The binder in this run covered an exposed strand of a Bacillales dehydratase, along with the helices and loops beside it. It was a 94-residue minibinder that laid one of its own strands along the target's and set a helix against the neighboring surface. All structures and binding changes described here were computed, and none was checked by experiment.

Target sequence: MDLDKSVIGLKSEKYVFEVEKRHVYQFASAIGDDNLLYTDQEYAKQSPYEGMIVPPTFPVAMNNGDVELPLQLDHRRMLHGEQEFLYYQPIRIGDRLHCQMKVSDLYDREGKSGKMQFLVLDTEMKDKQGELVCISRMNIIYRQLTKT

Starting binder: SSAERYLAVLGVMLDDPDLSPKQRERARKIAEKILEKMEKGEEVDDEEVIAQIMSIHASSKGPTGRIKASFIIDDDEETYRKLANEFLKAMGLR

Predicted structure:
């Protein structure tokens, strides 16, 4: 069943994500990035950031699977189409980010395998003062399943 | 498969003449990991692969205000398989 444009504006419940040193270290290792800003506290303290930060792509690992939108999605139809991060402030180890996902857009395109829908999901991440830290935008291709 | 789609995306990325030798070697290593999973019949971890692919450019440029990557190739499974095989042959992995 295809998605309807009425889903635009749907929001998840707000949640808190705690940026843990071990998680950041494991992520940096998994992506093969040995930048000392993510792994060495003393080095990071002397940097312009004055402390340890996360790799720029870290927000892709912050979705814990408990984020629920009031959408009925067939996960077999979902492909990760685009990923975007818009940083207003660096994300730091030890941060408690106040997050909420929302459906920002839905649009259709015709593809070789039939109709494709593009579902745009934004996760807004704010500090404890309510200021934006980062927006993570995911553009999901919602496509028809092919047989055989 | 998802694995074949990611390999096809890597192939498209490597057509960029501005990639450094380090970026090309990183892409090759990502492809080797994906191919290893395929040969074992294992599924790839989408979050890990997406992060690895995005990091090819983000790591070389450092933290920026905006980072974006597209994994859209408007095609079917058969075309992804063909592009993935062409890329693997070009890299000497098949």
């Amino acid at each position: 069943m295809d998605l309807d444009k009425s889903v635009i504006g749907l929001k998840s419940e707000k949640y808190v994500f705690e940026v843990e040193k071990r998680h950041v270290y494991q992520f940096a290792s998994a992506i093969g990035d040995d930048n000392l800003l993510y792994t060495d506290q003393e080095y990071a303290k002397q940097s312009p950031y004055e402390g340890m930060i996360v790799p720029p792509t870290f927000p892709v690992a912050m979705n814990n699977g408990d984020v629920e939108l009031p959408l009925q999605l067939d996960h077999r139809r979902m492909l990760h189409g685009e990923q975007e991060f818009l940083y207003y402030q660096p994300i730091r180890i030890g941060d408690r980010l106040h997050c909420q996902m929302k459906v920002s857009d839905l649009y259709d395109r015709e593809g070789k395998s039939g109709k494709m829908q593009f579902l745009v999901l934004d996760t807004e991440m704010k500090d404890k003062q309510g200021e934006l830290v980062c927006i993570s935008r995911m553009n999901i291709i919602y496509r028809q399943l092919t047989k055989t | 498969s998802s694995a074949e789609r990611y390999l096809a995306v890597l192939g498209v990325m490597l057509d960029d003449p501005d990639l450094s030798p380090k970026q090309r070697e990183r892409a090759r290593k990502i492809a080797e990991k994906i191919l290893e999973k395929m040969e074992k019949g294992e599924e790839v971890d989408d979050e890990e692969v997406i992060a690895q692919i995005m990091s090819i450019h983000a790591s070389s440029k450092g933290p920026t205000g905006r980072i974006k990557a597209s994994f859209i190739i408007d095609d079917d499974e058969e075309t992804y398989r063909k592009l993935a095989n062409e890329f693997l042959k070009a890299m000497g992995l098949r």

## Round 1: T64Y/A69Q

Binder Thr64, in the loop leading into the strand, only grazed target Tyr87. Ala69, in the strand itself, shared a backbone hydrogen bond with target Gln83. Swapping in T64Y/A69Q gave a stronger predicted binder, which became the best design so far.

Tyr64 lay against target Tyr88, Gln89 and Pro90, while Gln69 kept the same backbone bond. An aromatic ring can cover much more of a loop than threonine can, so the tyrosine was the likelier contributor, but neither swap was tested alone.

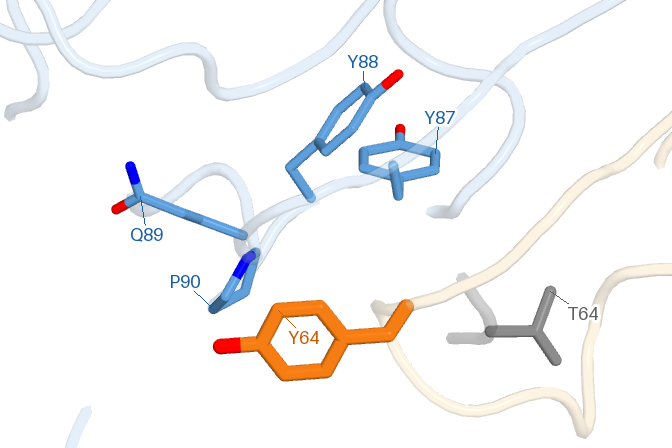
T64Y beside target Tyr87, Tyr88, Gln89 and Pro90, with the old binder laid onto the new pose, the old side chain gray, the new one orange and target residues blue. Only one of the repeated predictions is pictured each time, with dashes for its possible hydrogen bonds; the text follows the consensus of the predictions, so the two can differ.

## Round 2: F71E

Binder Phe71, just past the strand, rested on target Gly81 and hydrogen-bonded to it backbone to backbone. In the model, F71E seemed to hurt binding, and it was dropped.

Glu71 kept both interactions and added a hydrogen bond to target His80, so the contacts alone did not explain the loss. Possibly a carboxylate near target Glu82 was a poor trade for a hydrophobic ring.

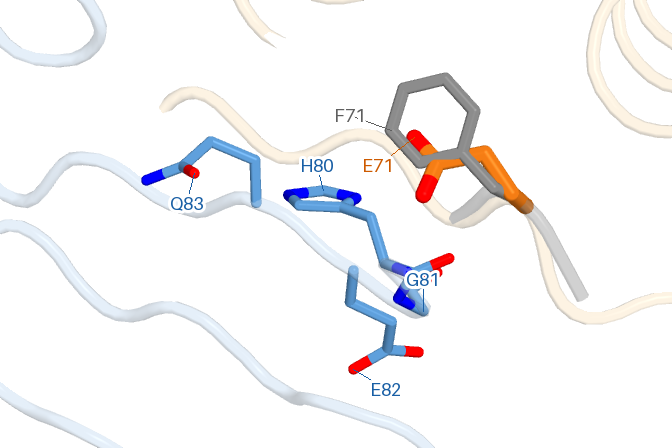
F71E with target His80, Gly81, Glu82 and Gln83.

## Round 3: Q52M

Gln52, on the binder's third helix, touched target Ile31 and hydrogen-bonded to the backbone of Ala30. The Q52M variant was predicted to gain affinity and was carried forward.

Met52 gave up the hydrogen bond but stayed against Ile31. A flexible, nonpolar side chain probably suited that greasy neighbor better than an amide, which is costly to pull out of water.

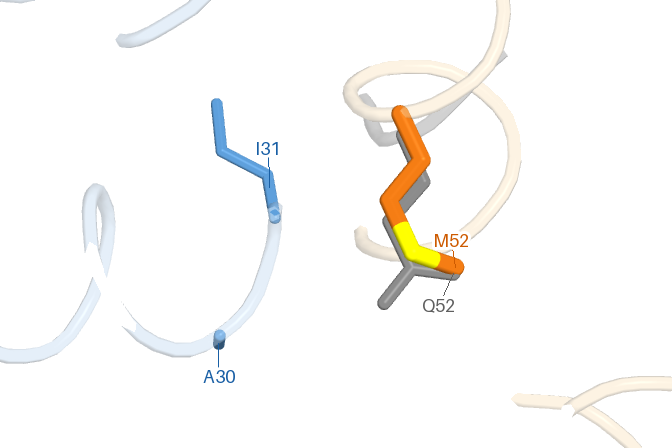
Q52M with target Ala30 and Ile31.

## Round 4: S55D

Ser55, a turn further along that helix, by now only brushed target Ile31, Asp33 and Thr57. With S55D swapped in, the binder came out stronger in the prediction and took over as the best design so far.

Asp55 settled against target Ile31 and Asp33. Two acids that close would normally repel, so charge offered no explanation. A slightly larger side chain may simply have filled the space better.

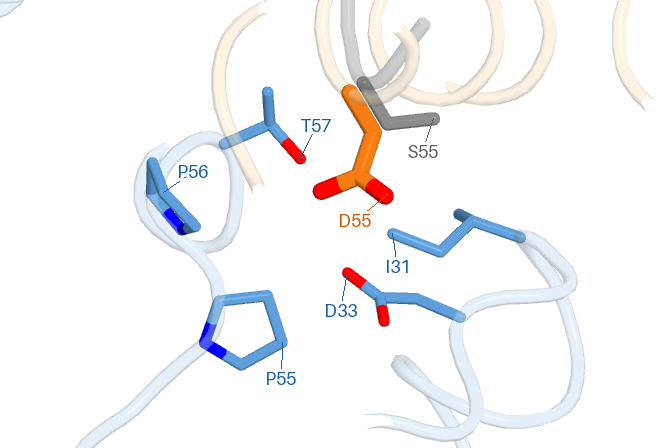
S55D with target Ile31, Asp33, Pro55, Pro56 and Thr57.

## Round 5: A51S/S70A

Binder Ala51, also on the third helix, sat against target Phe27, and Ser70 in the strand leaned on target Glu82. The A51S/S70A pair looked harmful to predicted binding and was set aside.

Ser51 still reached Phe27, but Ala70 had little contact with target Gly81 or Glu82. Either a hydroxyl beside an aromatic ring or a looser strand end could have been responsible.

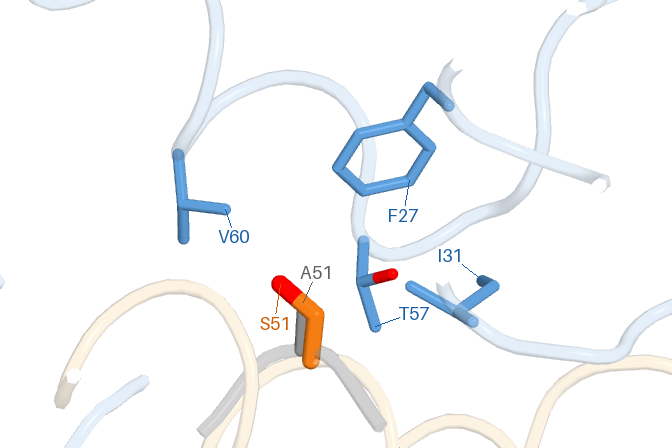
A51S with target Phe27, Ile31, Thr57 and Val60.

## Round 6: E47L/A51G

Binder Glu47 lay at the fringe of target Val60 and Asn64, and Ala51 had its contact with Phe27. The E47L/A51G variant was expected to lose affinity, so it was not kept.

Leu47 only skimmed target Val60, Asn63, His80 and Met138. Gly51 made a backbone hydrogen bond to target Thr57 but no longer packed against Phe27. Losing that methyl group was a plausible cause, though the paired swap left it open.

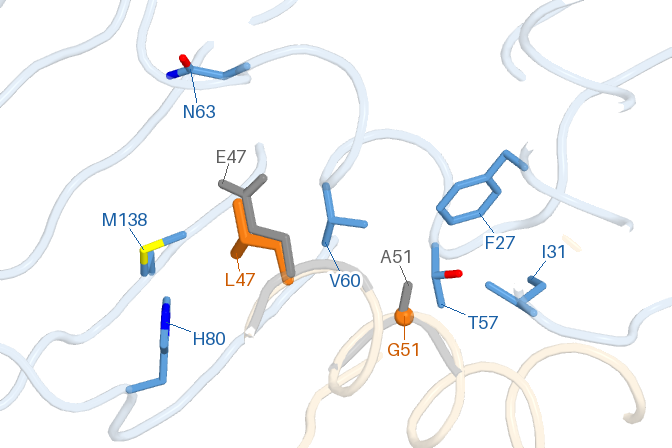
E47L/A51G with target Phe27, Ile31, Thr57, Val60, Asn63, His80 and Met138.

## Round 7: I73V

Binder Ile73, in the loop after the strand, had no lasting contact with the target. Swapping in I73V left a weaker predicted binder, and isoleucine stayed.

Val73 made no lasting contact either. Elsewhere, binder Pro63 lost target Tyr49 and Pro90, and Tyr64 moved off Tyr88 toward Ile53, Val54 and Pro56. The effect was presumably indirect, perhaps through the binder's own packing.

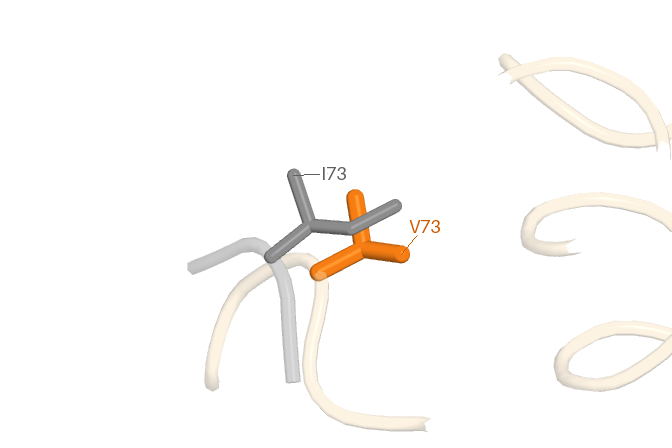
I73V, with no target residue close enough to draw.

## Round 8: A51G

This swap removed only the methyl group that binder Ala51 held against target Phe27. On its own, A51G appeared to hurt modelled binding and was discarded.

Gly51 was left barely within reach of target Phe27, Ile31 and Thr57. This isolated position 51: the small nonpolar contact probably mattered, and glycine also tends to destabilize a helix.

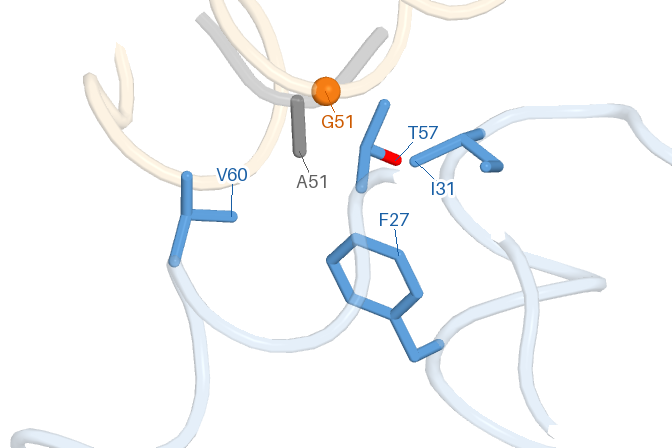
A51G with target Phe27, Ile31, Thr57 and Val60.

## Round 9: D16N

Asp16 sat in a binder loop with no steady hold on the target. The D16N variant was predicted to keep the affinity of the best design so far, which stayed unchanged.

Asn16 was just as detached, so removing the charge presumably had little to act on.

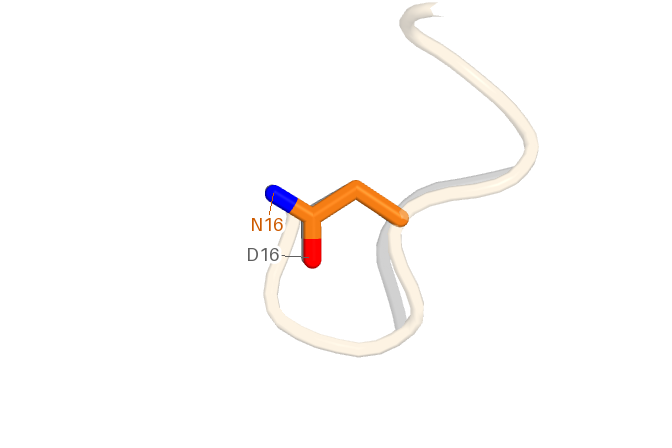
D16N, with no target residue near enough to show.

## Round 10: D46E/A51G

Binder Asp46, on the third helix, rested against target His80, and Ala51 against Phe27. With D46E/A51G in place, the binder ended up weaker by prediction, and both swaps were dropped.

The longer Glu46 found no stable partner, and Gly51 again traded Phe27 for a backbone bond to target Thr57. Since A51G was unfavorable alone, the loss could not be pinned on Glu46.

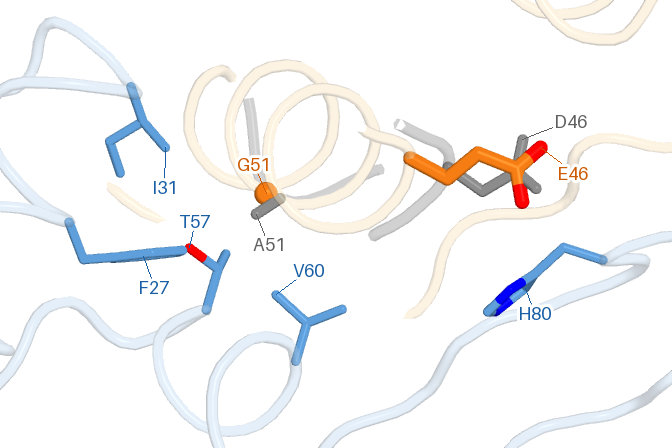
D46E/A51G with target Phe27, Ile31, Thr57, Val60 and His80.

## Round 11: A51G/I73V

These swaps shortened binder Ala51, which touched target Phe27, and Ile73, which had no steady target partner. Together they seemed to weaken computed binding and were not adopted.

Gly51 made only glancing contacts, Val73 stayed clear of the target, and binder Lys22 lost its salt bridge to target Asp34. The result agreed with each swap's showing alone.

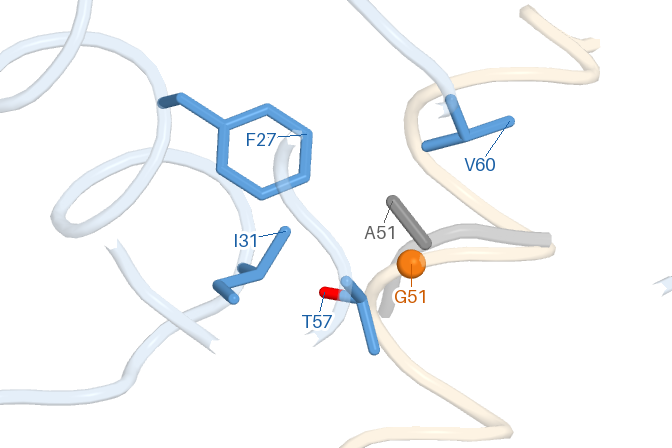
A51G with target Phe27, Ile31, Thr57 and Val60.

## Round 12: M54A

Binder Met54 reached from the third helix to Gln83 and Phe85 on the target strand. The M54A variant lost predicted affinity, so methionine was retained.

Ala54 reached neither residue and only grazed target Thr57. The long nonpolar side chain had probably filled space between helix and strand that a methyl group could not.

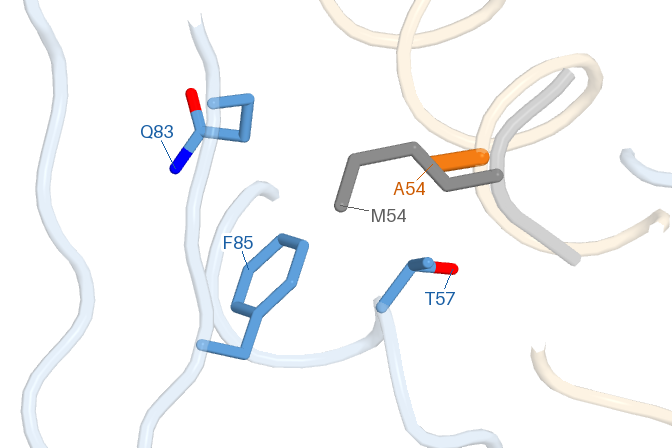
M54A with target Thr57, Gln83 and Phe85.

## Round 13: D55Y

Binder Asp55 lay against target Ile31 and the like-charged Asp33. Swapping in D55Y produced a far weaker binder in the prediction, and aspartate stayed.

Locally the change looked attractive: Tyr55 touched target Ile31, Asp33, Pro56 and Thr57 and hydrogen-bonded to Asp33. However, the binder's second helix lost both the Lys22 salt bridge to target Asp34 and the Arg26 hydrogen bond to the Ile31 backbone. The site likely had room for a little more than serine, but not for a ring.

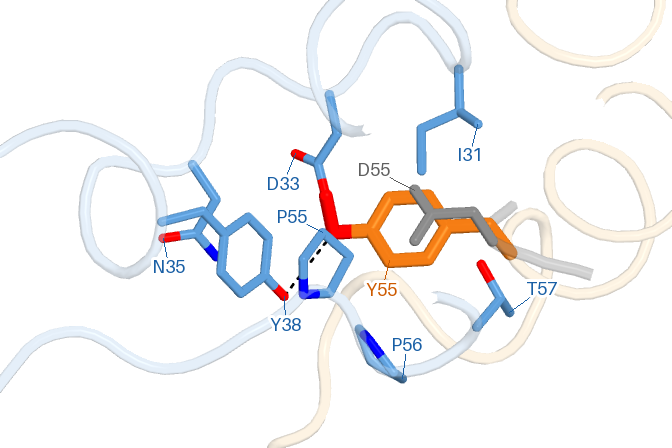
D55Y with target Ile31, Asp33, Asn35, Tyr38, Pro55, Pro56 and Thr57.

## Round 14: E47F

Binder Glu47 had only marginal contact with target Val60 and Asn64. E47F looked binding-neutral in the model and was not carried forward.

Phe47 nestled against target Val60, His80 and Met138, a chemically reasonable home for a ring. Why the added packing brought no benefit was unclear.

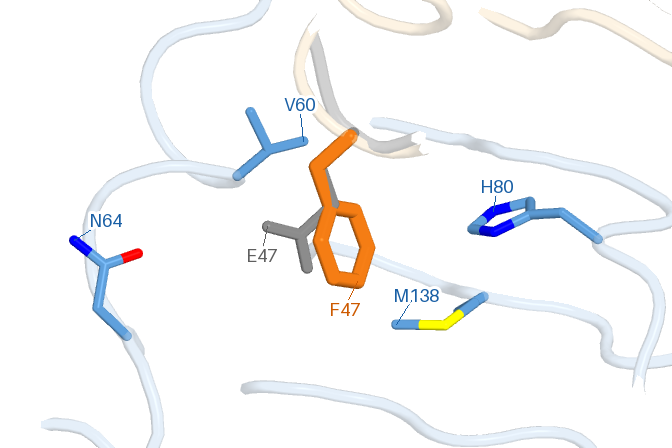
E47F with target Val60, Asn64, His80 and Met138.

## Round 15: K68H

Lys68, in the binder strand, formed a salt bridge with target Glu82 and lay against Glu84. The K68H variant was expected to hold about the same affinity, and lysine was left in place.

His68 kept the Glu84 contact without the salt bridge. That charge pair may have been worth little, as is common where water competes for both partners.

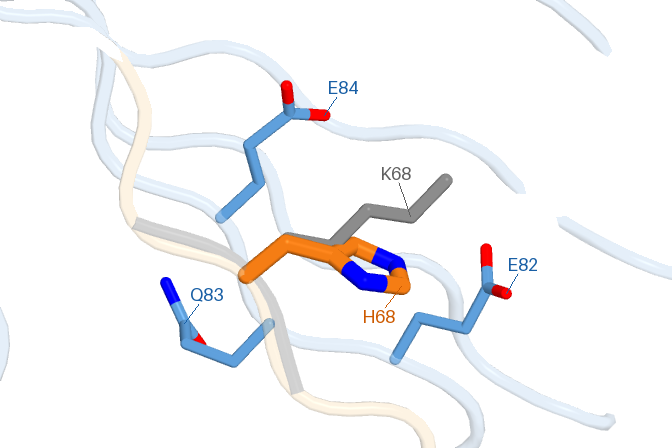
K68H with target Glu82, Gln83 and Glu84.

## The overall best design

The best design came from round 4 and carried Q52M/S55D/T64Y/A69Q. It was predicted to bind far better than the starting design, with a confidently modelled interface.

Final binder: SSAERYLAVLGVMLDDPDLSPKQRERARKIAEKILEKMEKGEEVDDEEVIAMIMDIHASSKGPYGRIKQSFIIDDDEETYRKLANEFLKAMGLR

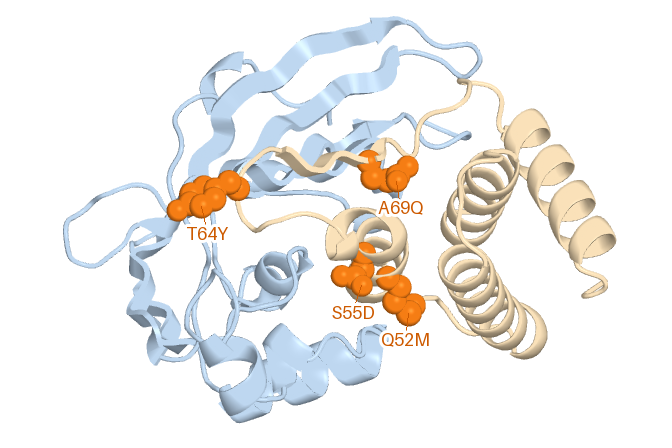
The whole final complex, with the target pale blue, the binder pale orange and side chains that differ from the start as orange spheres.

## What this target wants from a binder

The predictions favored designs built on backbone pairing, with binder Gly65, Ile67, Gln69 and Phe71 bonded to target Tyr87, Phe85, Gln83 and Gly81. Phenylalanine was preferred over glutamate at 71. Tyr64, which arrived together with Gln69, covered the target loop from Tyr88 to Pro90.

On the third helix, the predictions favored well-fitted side chains: alanine at 51 against target Phe27, methionine at 52 against Ile31, a long nonpolar residue at 54 against Gln83 and Phe85, and compact aspartate at 55. They argued against glycine at 51, alanine at 54, valine in place of Ile73 and, most strongly, tyrosine at 55.

Binder positions 16, 47 and 68 tolerated the single swaps tried. Added contacts did not reliably improve predicted binding, and the size and fit of the side chains along the helix appeared to count for more.